# Side-chain replacements in an antibody Fv against an Achromobacter DUF2188 protein

Target, a DUF2188 domain-containing protein: MIIEIFQRADNMWSFRRIALLGVQEDPGMYPSREAALAAARATYPGETVSEVDSTMDTPPQPHSD

Starting Fv, VH and VL: VH: QVQLVQSGAEVKKPGSSVKVSCKASGGNFRYFRLSWVRQAPGQGLEWMGWIFPILGKTNYAQKFQGRVIITADESSNTAYMELNSLKSEDTAVYYCAKQPLPVYNSSGPLYFDNEDIWGQGTMVTVSS VL: DIVLTQTPLSLPVSLGDQASISCRSSQSLVNSNGNTYLHWYLQKPGQSPKLLIYKVSNRASGVPDRFSGSGSGTDFTLKISRVEAEDLGVYFCSQINENGLETFGAGTKLELK

Structure prediction before any mutation:
Amino acid sequence: MIIEIFQRADNMWSFRRIALLGVQEDPGMYPSREAALAAARATYPGETVSEVDSTMDTPPQPHSD
Amino acid sequence: QVQLVQSGAEVKKPGSSVKVSCKASGGNFRYFRLSWVRQAPGQGLEWMGWIFPILGKTNYAQKFQGRVIITADESSNTAYMELNSLKSEDTAVYYCAKQPLPVYNSSGPLYFDNEDIWGQGTMVTVSS
Amino acid sequence: DIVLTQTPLSLPVSLGDQASISCRSSQSLVNSNGNTYLHWYLQKPGQSPKLLIYKVSNRASGVPDRFSGSGSGTDFTLKISRVEAEDLGVYFCSQINENGLETFGAGTKLELK
């Protein structure tokens, strides 16, 4: 399992959990990288957190419905 | 849009090995869980294993453990399936397939990537 | 390992008929997260398989609403309310468990009488 933090198009920060059977997106929006990292570590203690470039990495495409 | 294009048909002798490639275009290859599934002539689908590059994980069906090696090259967006010690019963069409991956949050499902993509298949014939 | 048993193996129909295909699992498919990753595929003659239904009852993109899936635990059903010629082929159920092990049912061939 991998925890990713990333900067959104609105310049807020978010995180998500990538697991075998799905992606869990955190609904929170954080004003800084450090705030997102702190929230990710609080939500998933002891897990590896990686920063990704949201302009270069695409999560699974949302369903249109 | 995502496409998976597989290498061409192969004719192999018993005891040899085959390595089938599966090149992805579109999407983000790191996030693909890519399964390998084969189908012997006139038979059903048989799962062989998968690779999930972002997690750095592979998994194999017990039947193929020790004979199959699944790898991925993220720089070329290509997955590979190598099957060793080939027998006549390994004659089949070999497919690579991108599996659907749900996305959800604490309030429940947000969306589901229901787009499965299958390669065109690679016929491997094992004959003496 | 989890075994998926499909019945019938062959289902002869006339166009316009309702069709019903069963998939029975040797173990409950309810994962610890509450999800059931039971899927249905159609393989038309000469083609790769295509996803029809995911997670028991959800239609994949572009799948007509004459296809419906149902079931829970170990017993699952795919229904086609009005069979059309494009629906002919072999239907497979599949599952993936929380350890990432996948299995397929043996298939049900939907064919004209």

Binder residues carry the prefix H: (heavy) or L: (light), and target residues carry none. Numbering is sequential along each chain.

The site centers on the target's strand–loop–strand segment from Arg16 to Glu25. CDR-H2 covers hydrophobic Ile18 to Leu20, the light chain meets Leu21, and CDR-H3 pairs its backbone with Val23 and Glu25. CDR-H1 faces charged Glu4, Arg16 and Asp57.

All structures and effects on binding come from computation, not experiment. Each variant is compared with the working design, the best so far, and its replacements are carried forward only where stated.

## 1. H:28, H:54, H:111 and L:37

H:Asn28Phe changes a residue skimming Met56 to Thr58, H:Ile54Glu one against Ile18, and L:Tyr37Arg one against Leu21. H:Tyr111Trp replaces a hydrogen-bond partner of Glu25. The variant shows reduced predicted binding.

H:Phe28 and H:Trp111 both reach Pro60, and L:Arg37 keeps Leu21. However, the Glu25 bond disappears and H:Glu54 sits near Glu4, where repulsion between acids may contribute.

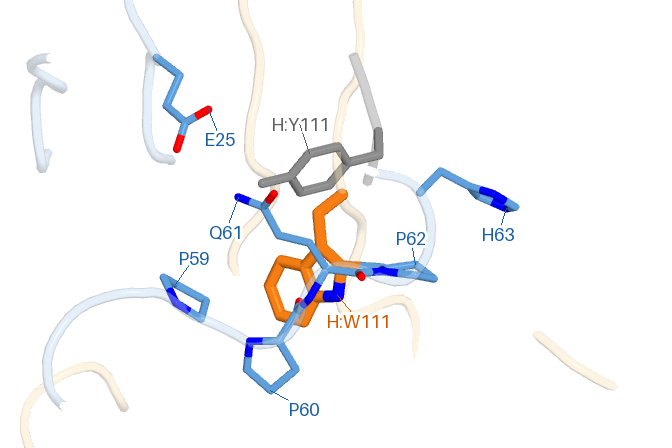
H:Tyr111Trp near Glu25, Pro59 and Pro60, with the old side chain gray, the new one orange and target residues blue. Here and below, any dashes link polar atoms that lie close in one sampled model; the text follows the consensus of the predictions, so the two can differ.

## 2. H:102, H:103, H:110 and L:97

H:Pro102Tyr and H:Val103Ile alter CDR-H3 where it follows Leu21 to Glu25. H:Leu110Asn and L:Asn97Tyr change residues grazing Glu25 and Leu21, respectively. In silico, affinity is on par with the working design.

H:Tyr102 keeps the backbone bond to Val23 but releases Leu21 and Gly22. H:Ile103 covers the same residues as valine, and H:Asn110 meets Pro62. Gains and losses may cancel.

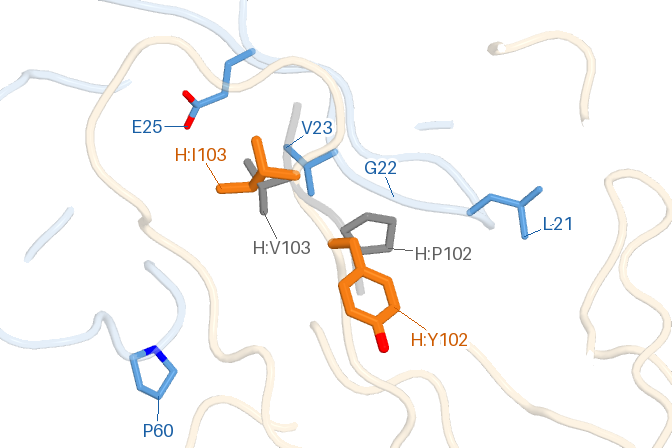
H:Pro102Tyr and H:Val103Ile beside Gly22, Val23 and Glu25.

## 3. H:52 and H:110

H:Phe52Ser removes a CDR-H2 ring resting on Leu20, and H:Leu110Asn changes a marginal neighbor of Glu25. The pair is predicted to leave the Fv a weaker binder.

Neither new residue holds a contact, and H:Leu101 leaves Leu21. Serine is probably too small and polar to bury Leu20.

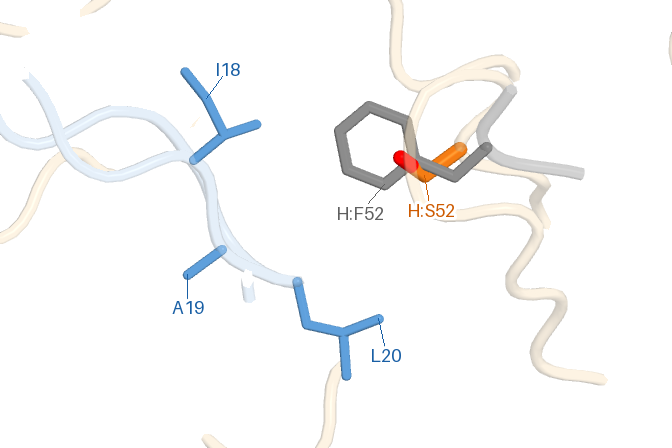
H:Phe52Ser beside Ala19 and Leu20.

## 4. H:103 and H:111

H:Val103Tyr enlarges a side chain lying against Val23 and Glu25. H:Tyr111Asp removes a ring that bonds to Glu25 and touches Gln61 and Pro62. These CDR-H3 replacements favor binding in the model, and both enter the working design.

H:Tyr103 keeps valine's contacts, reaches Arg16 and hydrogen-bonds to Glu25, while H:Asp111 stays off the target. Tyrosine plausibly suits this mixed surface by offering both a ring and a hydroxyl, although its contribution is not isolated.

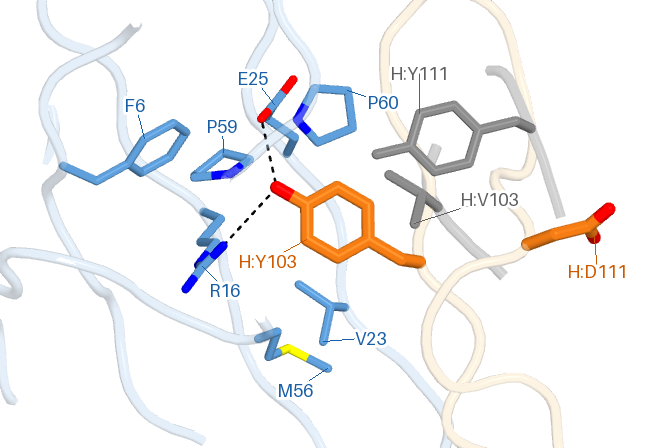
H:Val103Tyr and H:Tyr111Asp with Arg16, Val23 and Glu25.

## 5. H:31, H:52, H:99 and L:100

H:Tyr31Arg replaces a residue bonded to Glu4 and touching Ile18, and H:Phe52Tyr adds a hydroxyl beside Leu20. H:Gln99Asn lies off the interface, and L:Gly100Ala at its edge near Leu20. The variant shows improved predicted binding, and all four are retained.

H:Arg31 forms salt bridges with Glu4 and Asp57, which likely outweigh its proximity to Arg16. H:Tyr52 still covers Leu20 and adds a hydrogen bond to the Ala19 backbone. Either or both could explain the gain.

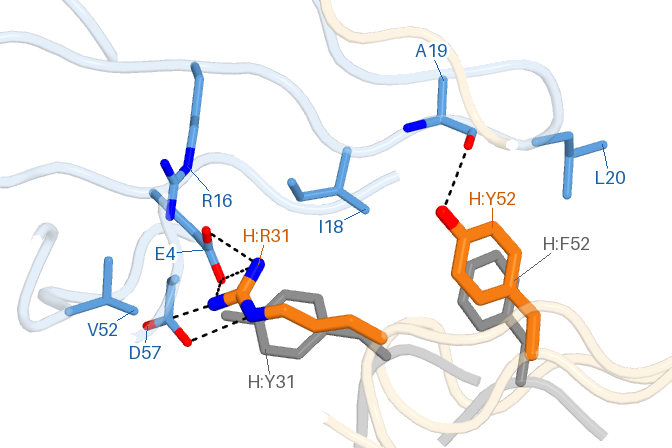
H:Tyr31Arg and H:Phe52Tyr with Glu4, Asp57, Ala19 and Leu20.

## 6. H:50, H:52 and H:104

H:Trp50Thr and H:Tyr52Phe change the two rings around Leu20. H:Tyr104Arg alters a residue that touches Gln24 and bonds through its backbone to Val23 and Glu25. Computed affinity declines sharply relative to the working design.

The pose shifts. H:Thr50 only brushes Leu20, H:Phe52 lacks the Ala19 bond, and H:102 and H:104 lose their backbone pairing. Two anchoring regions thus appear weakened together.

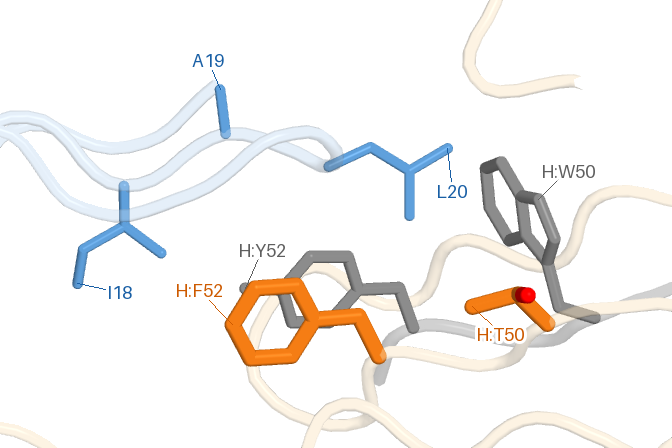
H:Tyr52Phe and H:Trp50Thr around Ala19 and Leu20.

## 7. H:55, H:101 and H:112

H:Leu55Lys puts a charge where leucine contacts Met1, Ile2, Ile18 and Ala19. H:Leu101Trp enlarges a residue against Leu21 and Gly22, and H:Phe112Leu changes one grazing Pro60 and Pro62. These swaps are expected to leave a much weaker binder.

The complex cannot be modelled reliably, so new contacts are unknown. Lysine in a hydrophobic patch and crowding by tryptophan are possible causes.

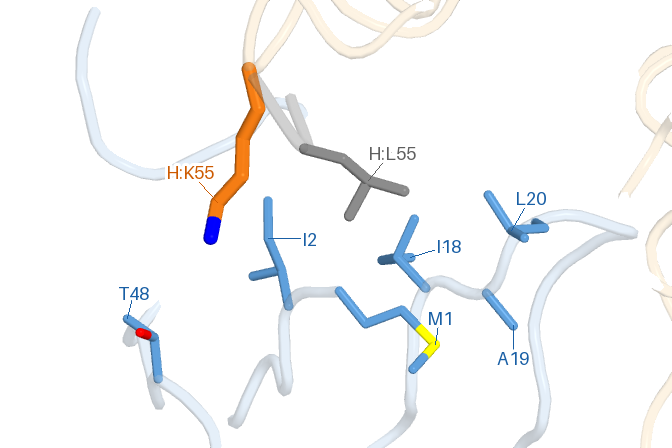
H:Leu55Lys with Met1, Ile2, Ile18 and Ala19.

## 8. H:31 and L:98

H:Arg31Lys exchanges the cation bridging Glu4 and Asp57, and L:Glu98Ile changes a residue at the fringe of Leu20 and Leu21. In the model, the pair strongly disfavors binding.

H:Lys31 keeps both salt bridges and L:Ile98 remains peripheral, so their contacts do not explain the drop. Elsewhere, contacts with Arg16 and Leu21 are lost, possibly through a subtle rearrangement.

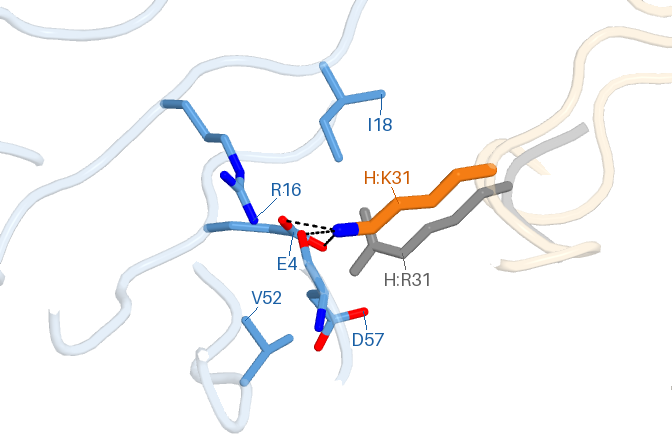
H:Arg31Lys with Glu4, Arg16 and Asp57.

## 9. H:100, H:110 and H:113

H:Pro100Tyr, H:Leu110Ile and H:Asp113Glu change three CDR-H3 residues that lack persistent target contacts. The variant shows improved predicted binding and becomes the working design.

H:Ile110 meets Pro59, and the unchanged H:Phe112 gains Asp57 and Thr58. H:Tyr100 stays clear of the target, while H:Glu113 approaches the like-charged Asp57. The benefit may be indirect, through a loop shape that better presents its hydrophobic side chains.

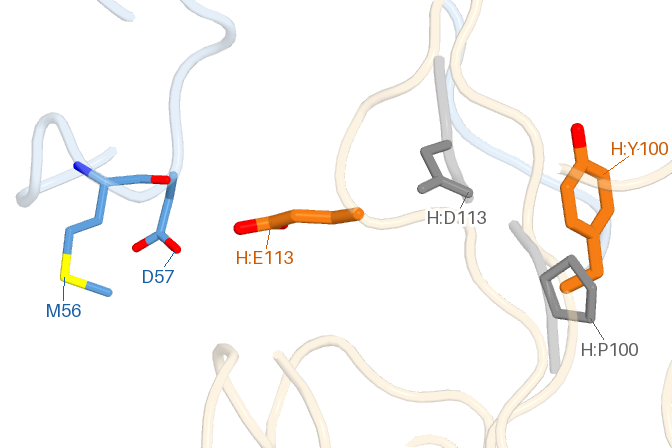
H:Asp113Glu and H:Pro100Tyr with Met56 and Asp57, the old binder laid onto the new pose.

## 10. H:28, H:52, H:103 and L:31

H:Asn28Ser shortens a residue now bonded to Asp57. H:Tyr52Phe removes the hydroxyl at Ala19, and H:Tyr103Ile the one now bonded to both Arg16 and Glu25. L:Asn31Asp changes a faint contact with Leu21. In silico, affinity falls far below the working design.

H:Phe52 and H:Ile103 keep hydrophobic contacts with Leu20 and Val23, but the hydrogen bonds at all three heavy-chain positions vanish. Nonpolar contact alone seems a poor substitute.

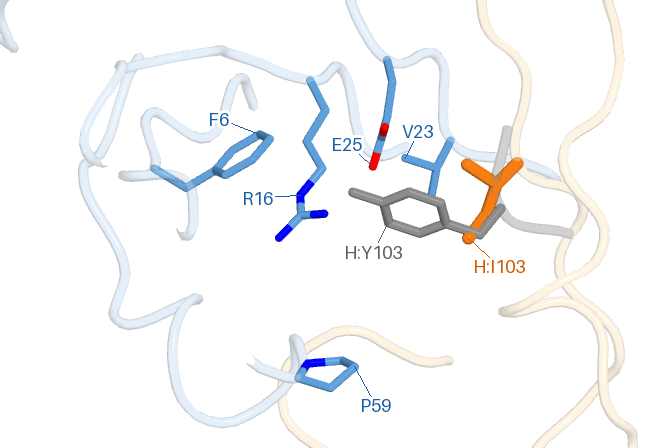
H:Tyr103Ile with Arg16, Val23 and Glu25.

## 11. H:52, H:103, H:112 and H:113

H:Tyr52Phe and H:Tyr103Ile again remove the hydroxyls serving Ala19, Arg16 and Glu25. H:Phe112Glu replaces a ring spanning Asp57 to Pro60, and H:Glu113Trp an acid near Asp57. The swaps are predicted to give a far weaker binder.

H:Trp113 reaches Arg16, Ile18 and Val23, but H:Glu112 disengages. The added surface apparently cannot offset the missing ring and hydrogen bonds.

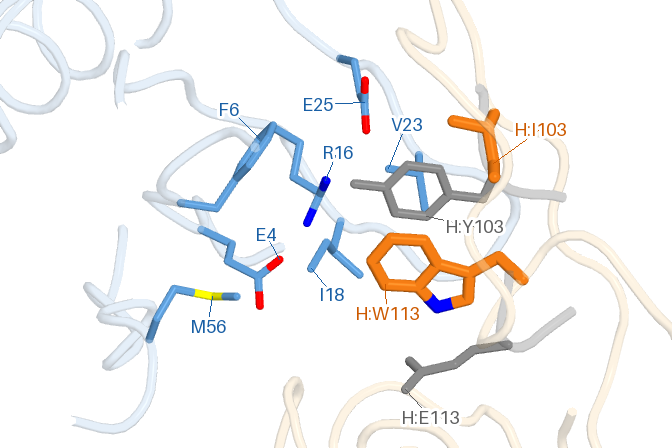
H:Tyr103Ile and H:Glu113Trp with Arg16, Ile18 and Val23.

## 12. H:52, H:55, H:103 and H:104

H:Tyr52Ala and H:Leu55Val shrink the CDR-H2 residues covering Ala19 and Leu20. H:Tyr103Asp and H:Tyr104Val remove the CDR-H3 rings along Val23 to Glu25. Together they heavily disfavor modelled binding.

No dependable pose emerges. Less hydrophobic burial and an acid placed beside Glu25 are plausible reasons.

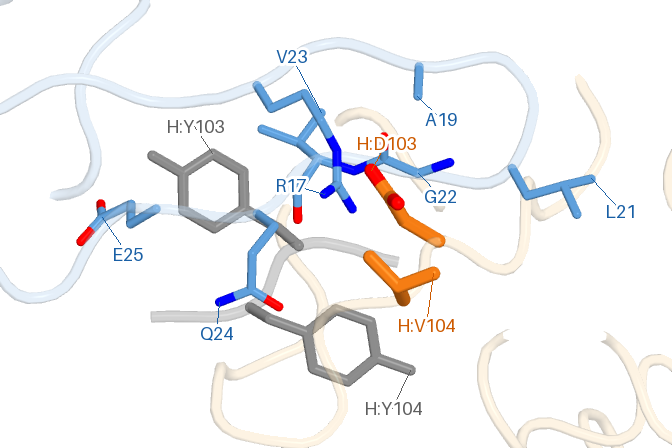
H:Tyr103Asp and H:Tyr104Val along Val23 to Glu25, the variant laid onto the earlier design's pose.

## 13. H:52, H:110, H:111 and L:31

H:Tyr52Phe removes the hydroxyl bonded to Ala19, and H:Ile110Pro changes a residue against Pro59. H:Asp111Tyr restores the starting tyrosine where aspartate makes no contact, and L:Asn31Asp lies near Leu21. The variant shows greatly reduced predicted binding.

H:Tyr111 bonds to Glu25 again, but H:Pro110 leaves Pro59 and H:Leu55 releases Ala19 and Leu20. Without the H:52 hydroxyl, CDR-H2 may sit less securely.

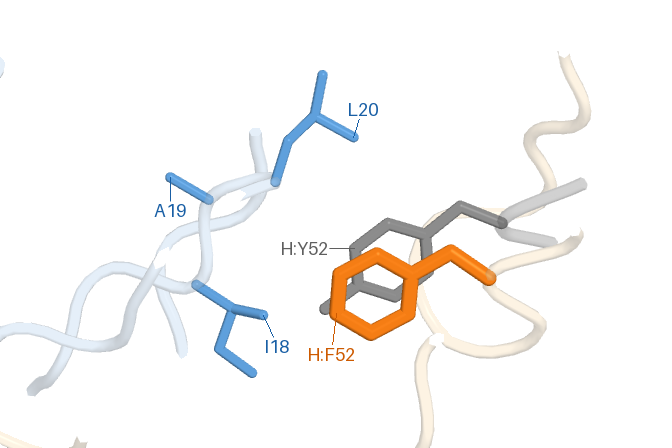
H:Tyr52Phe with Ile18, Ala19 and Leu20.

## 14. H:104, H:112 and L:99

H:Tyr104Ile changes the residue paired with Val23 and Glu25, H:Phe112Glu the ring over Asp57 to Pro60, and L:Asn99Gln a slight contact with Leu20. Computed affinity declines relative to the working design.

H:Ile104 preserves both backbone bonds and the Gln24 contact. H:Glu112 detaches and H:Ile110 loses Pro59, suggesting that this proline-rich loop prefers a ring to an acid.

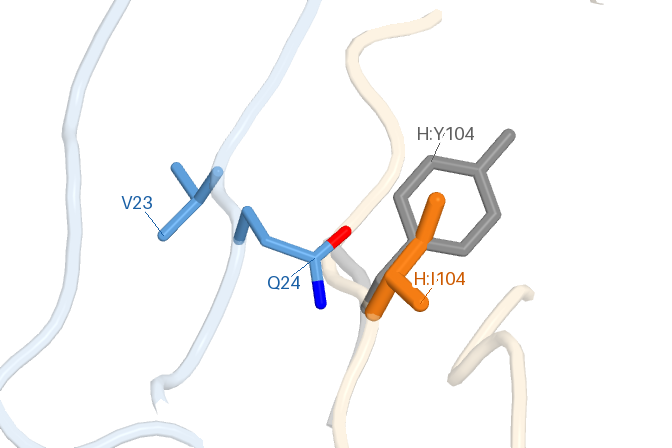
H:Tyr104Ile beside Val23 and Gln24.

## 15. H:31, H:106, L:31 and L:99

H:Arg31Tyr reverts the residue bridging Glu4 and Asp57, and H:Ser106Thr changes one against Pro27. L:Asn31His and L:Asn99Val lie at the margins of Leu21 and Leu20, respectively. These swaps are expected to weaken the binder considerably.

H:Tyr31 hydrogen-bonds to Glu4 and touches Ile18 and Met56. The other replacements keep or extend their contacts, making the lost salt bridges the likeliest cause.

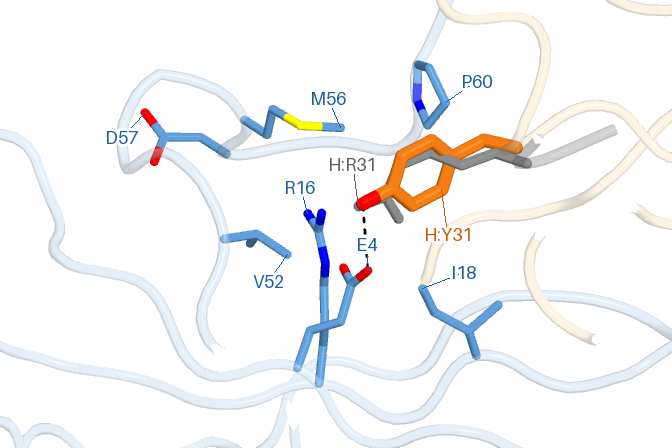
H:Arg31Tyr with Glu4, Ile18, Met56 and Asp57.

## 16. H:52, H:55, H:103 and L:97

H:Tyr52Asp and H:Tyr103Asp put acids where rings cover Leu20 and Val23. H:Leu55Tyr enlarges the residue between Ile2 and Ile18, and L:Asn97Tyr one grazing Leu21. The combination strongly disfavors predicted binding.

The binder's placement is too uncertain to assign contacts. Carboxylates are costly to bury and probably suit neither hydrophobic surface.

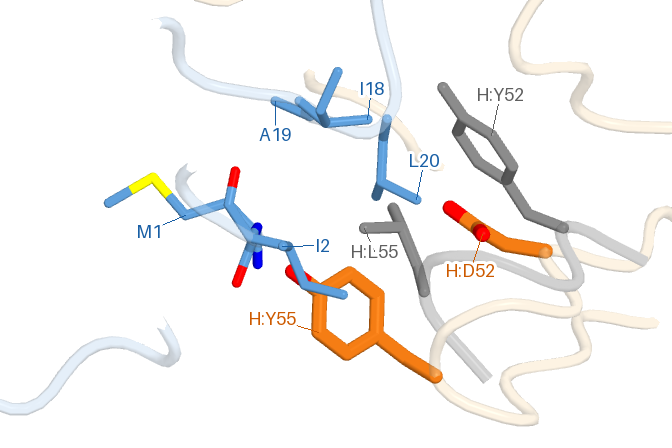
H:Leu55Tyr and H:Tyr52Asp with Ile2, Ile18 and Leu20, the variant laid onto the earlier design's pose.

## 17. H:104, H:113, L:37 and L:99

H:Tyr104Ile alters the residue paired with Val23 and Glu25, and H:Glu113Lys reverses the charge near Asp57. L:Tyr37Ala removes a ring against Leu21, and L:Asn99Leu changes a residue skimming Leu20. The variant shows reduced predicted binding.

H:Ile104 again keeps its backbone bonds, but H:Lys113 forms no salt bridge and H:Asn28 loses its bond to Asp57. L:Ala37 falls short of Leu21, which may add to the loss.

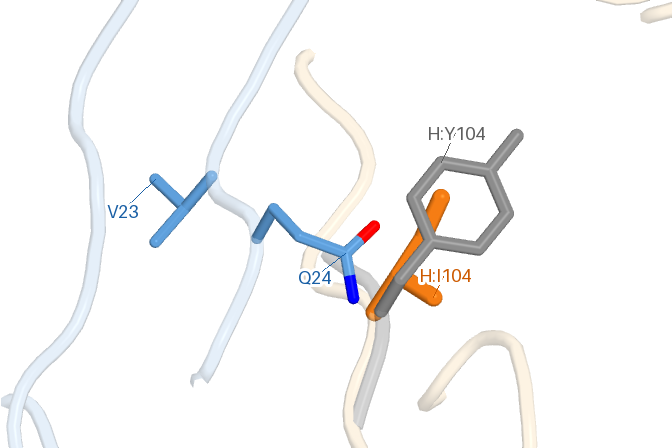
H:Tyr104Ile with Val23 and Gln24.

## What the predictions favor

The best design is variant 9, which also carries the replacements of variants 4 and 5. Its predicted binding is far better than that of the starting Fv, and its interface is modelled with confidence.

Final Fv: VH: QVQLVQSGAEVKKPGSSVKVSCKASGGNFRRFRLSWVRQAPGQGLEWMGWIYPILGKTNYAQKFQGRVIITADESSNTAYMELNSLKSEDTAVYYCAKNYLPYYNSSGPIDFENEDIWGQGTMVTVSS VL: DIVLTQTPLSLPVSLGDQASISCRSSQSLVNSNGNTYLHWYLQKPGQSPKLLIYKVSNRASGVPDRFSGSGSGTDFTLKISRVEAEDLGVYFCSQINENALETFGAGTKLELK

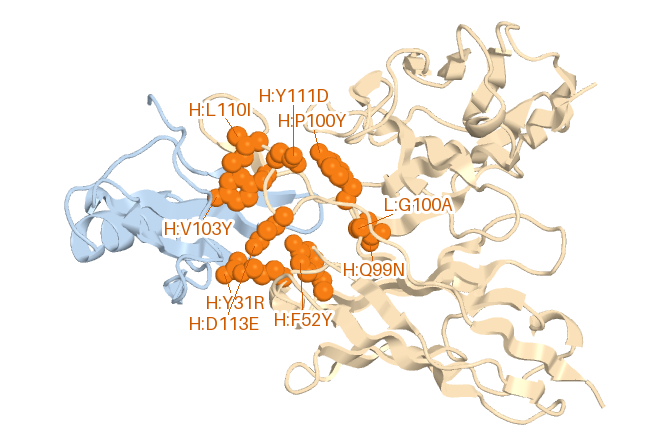
The final complex, with the target pale blue, the binder pale orange and side chains that differ from the start as orange spheres.

Every variant combines several replacements, so preferences at individual positions remain inferences.

The predictions favor hydrophobic cover at the center of the site: H:Trp50 and H:Tyr52 around Leu20, H:Leu55 against Ile2 and Ile18, and H:Leu101 and L:Tyr37 on Leu21. H:Ile110 and H:Phe112 extend this cover to the loop around Pro59.

Polar anchors complete the interface. Arginine at H:31 bridges Glu4 and Asp57, and tyrosine hydroxyls at H:52 and H:103 engage the Ala19 backbone and the Arg16–Glu25 pair, respectively. H:102 and H:104 need to maintain backbone pairing with Val23 and Glu25, which tyrosine and isoleucine both allow at H:104.

The predictions disfavor small or charged side chains at the hydrophobic contacts, acids at H:54, H:103 or H:112, and loss of the H:52 and H:103 hydroxyls.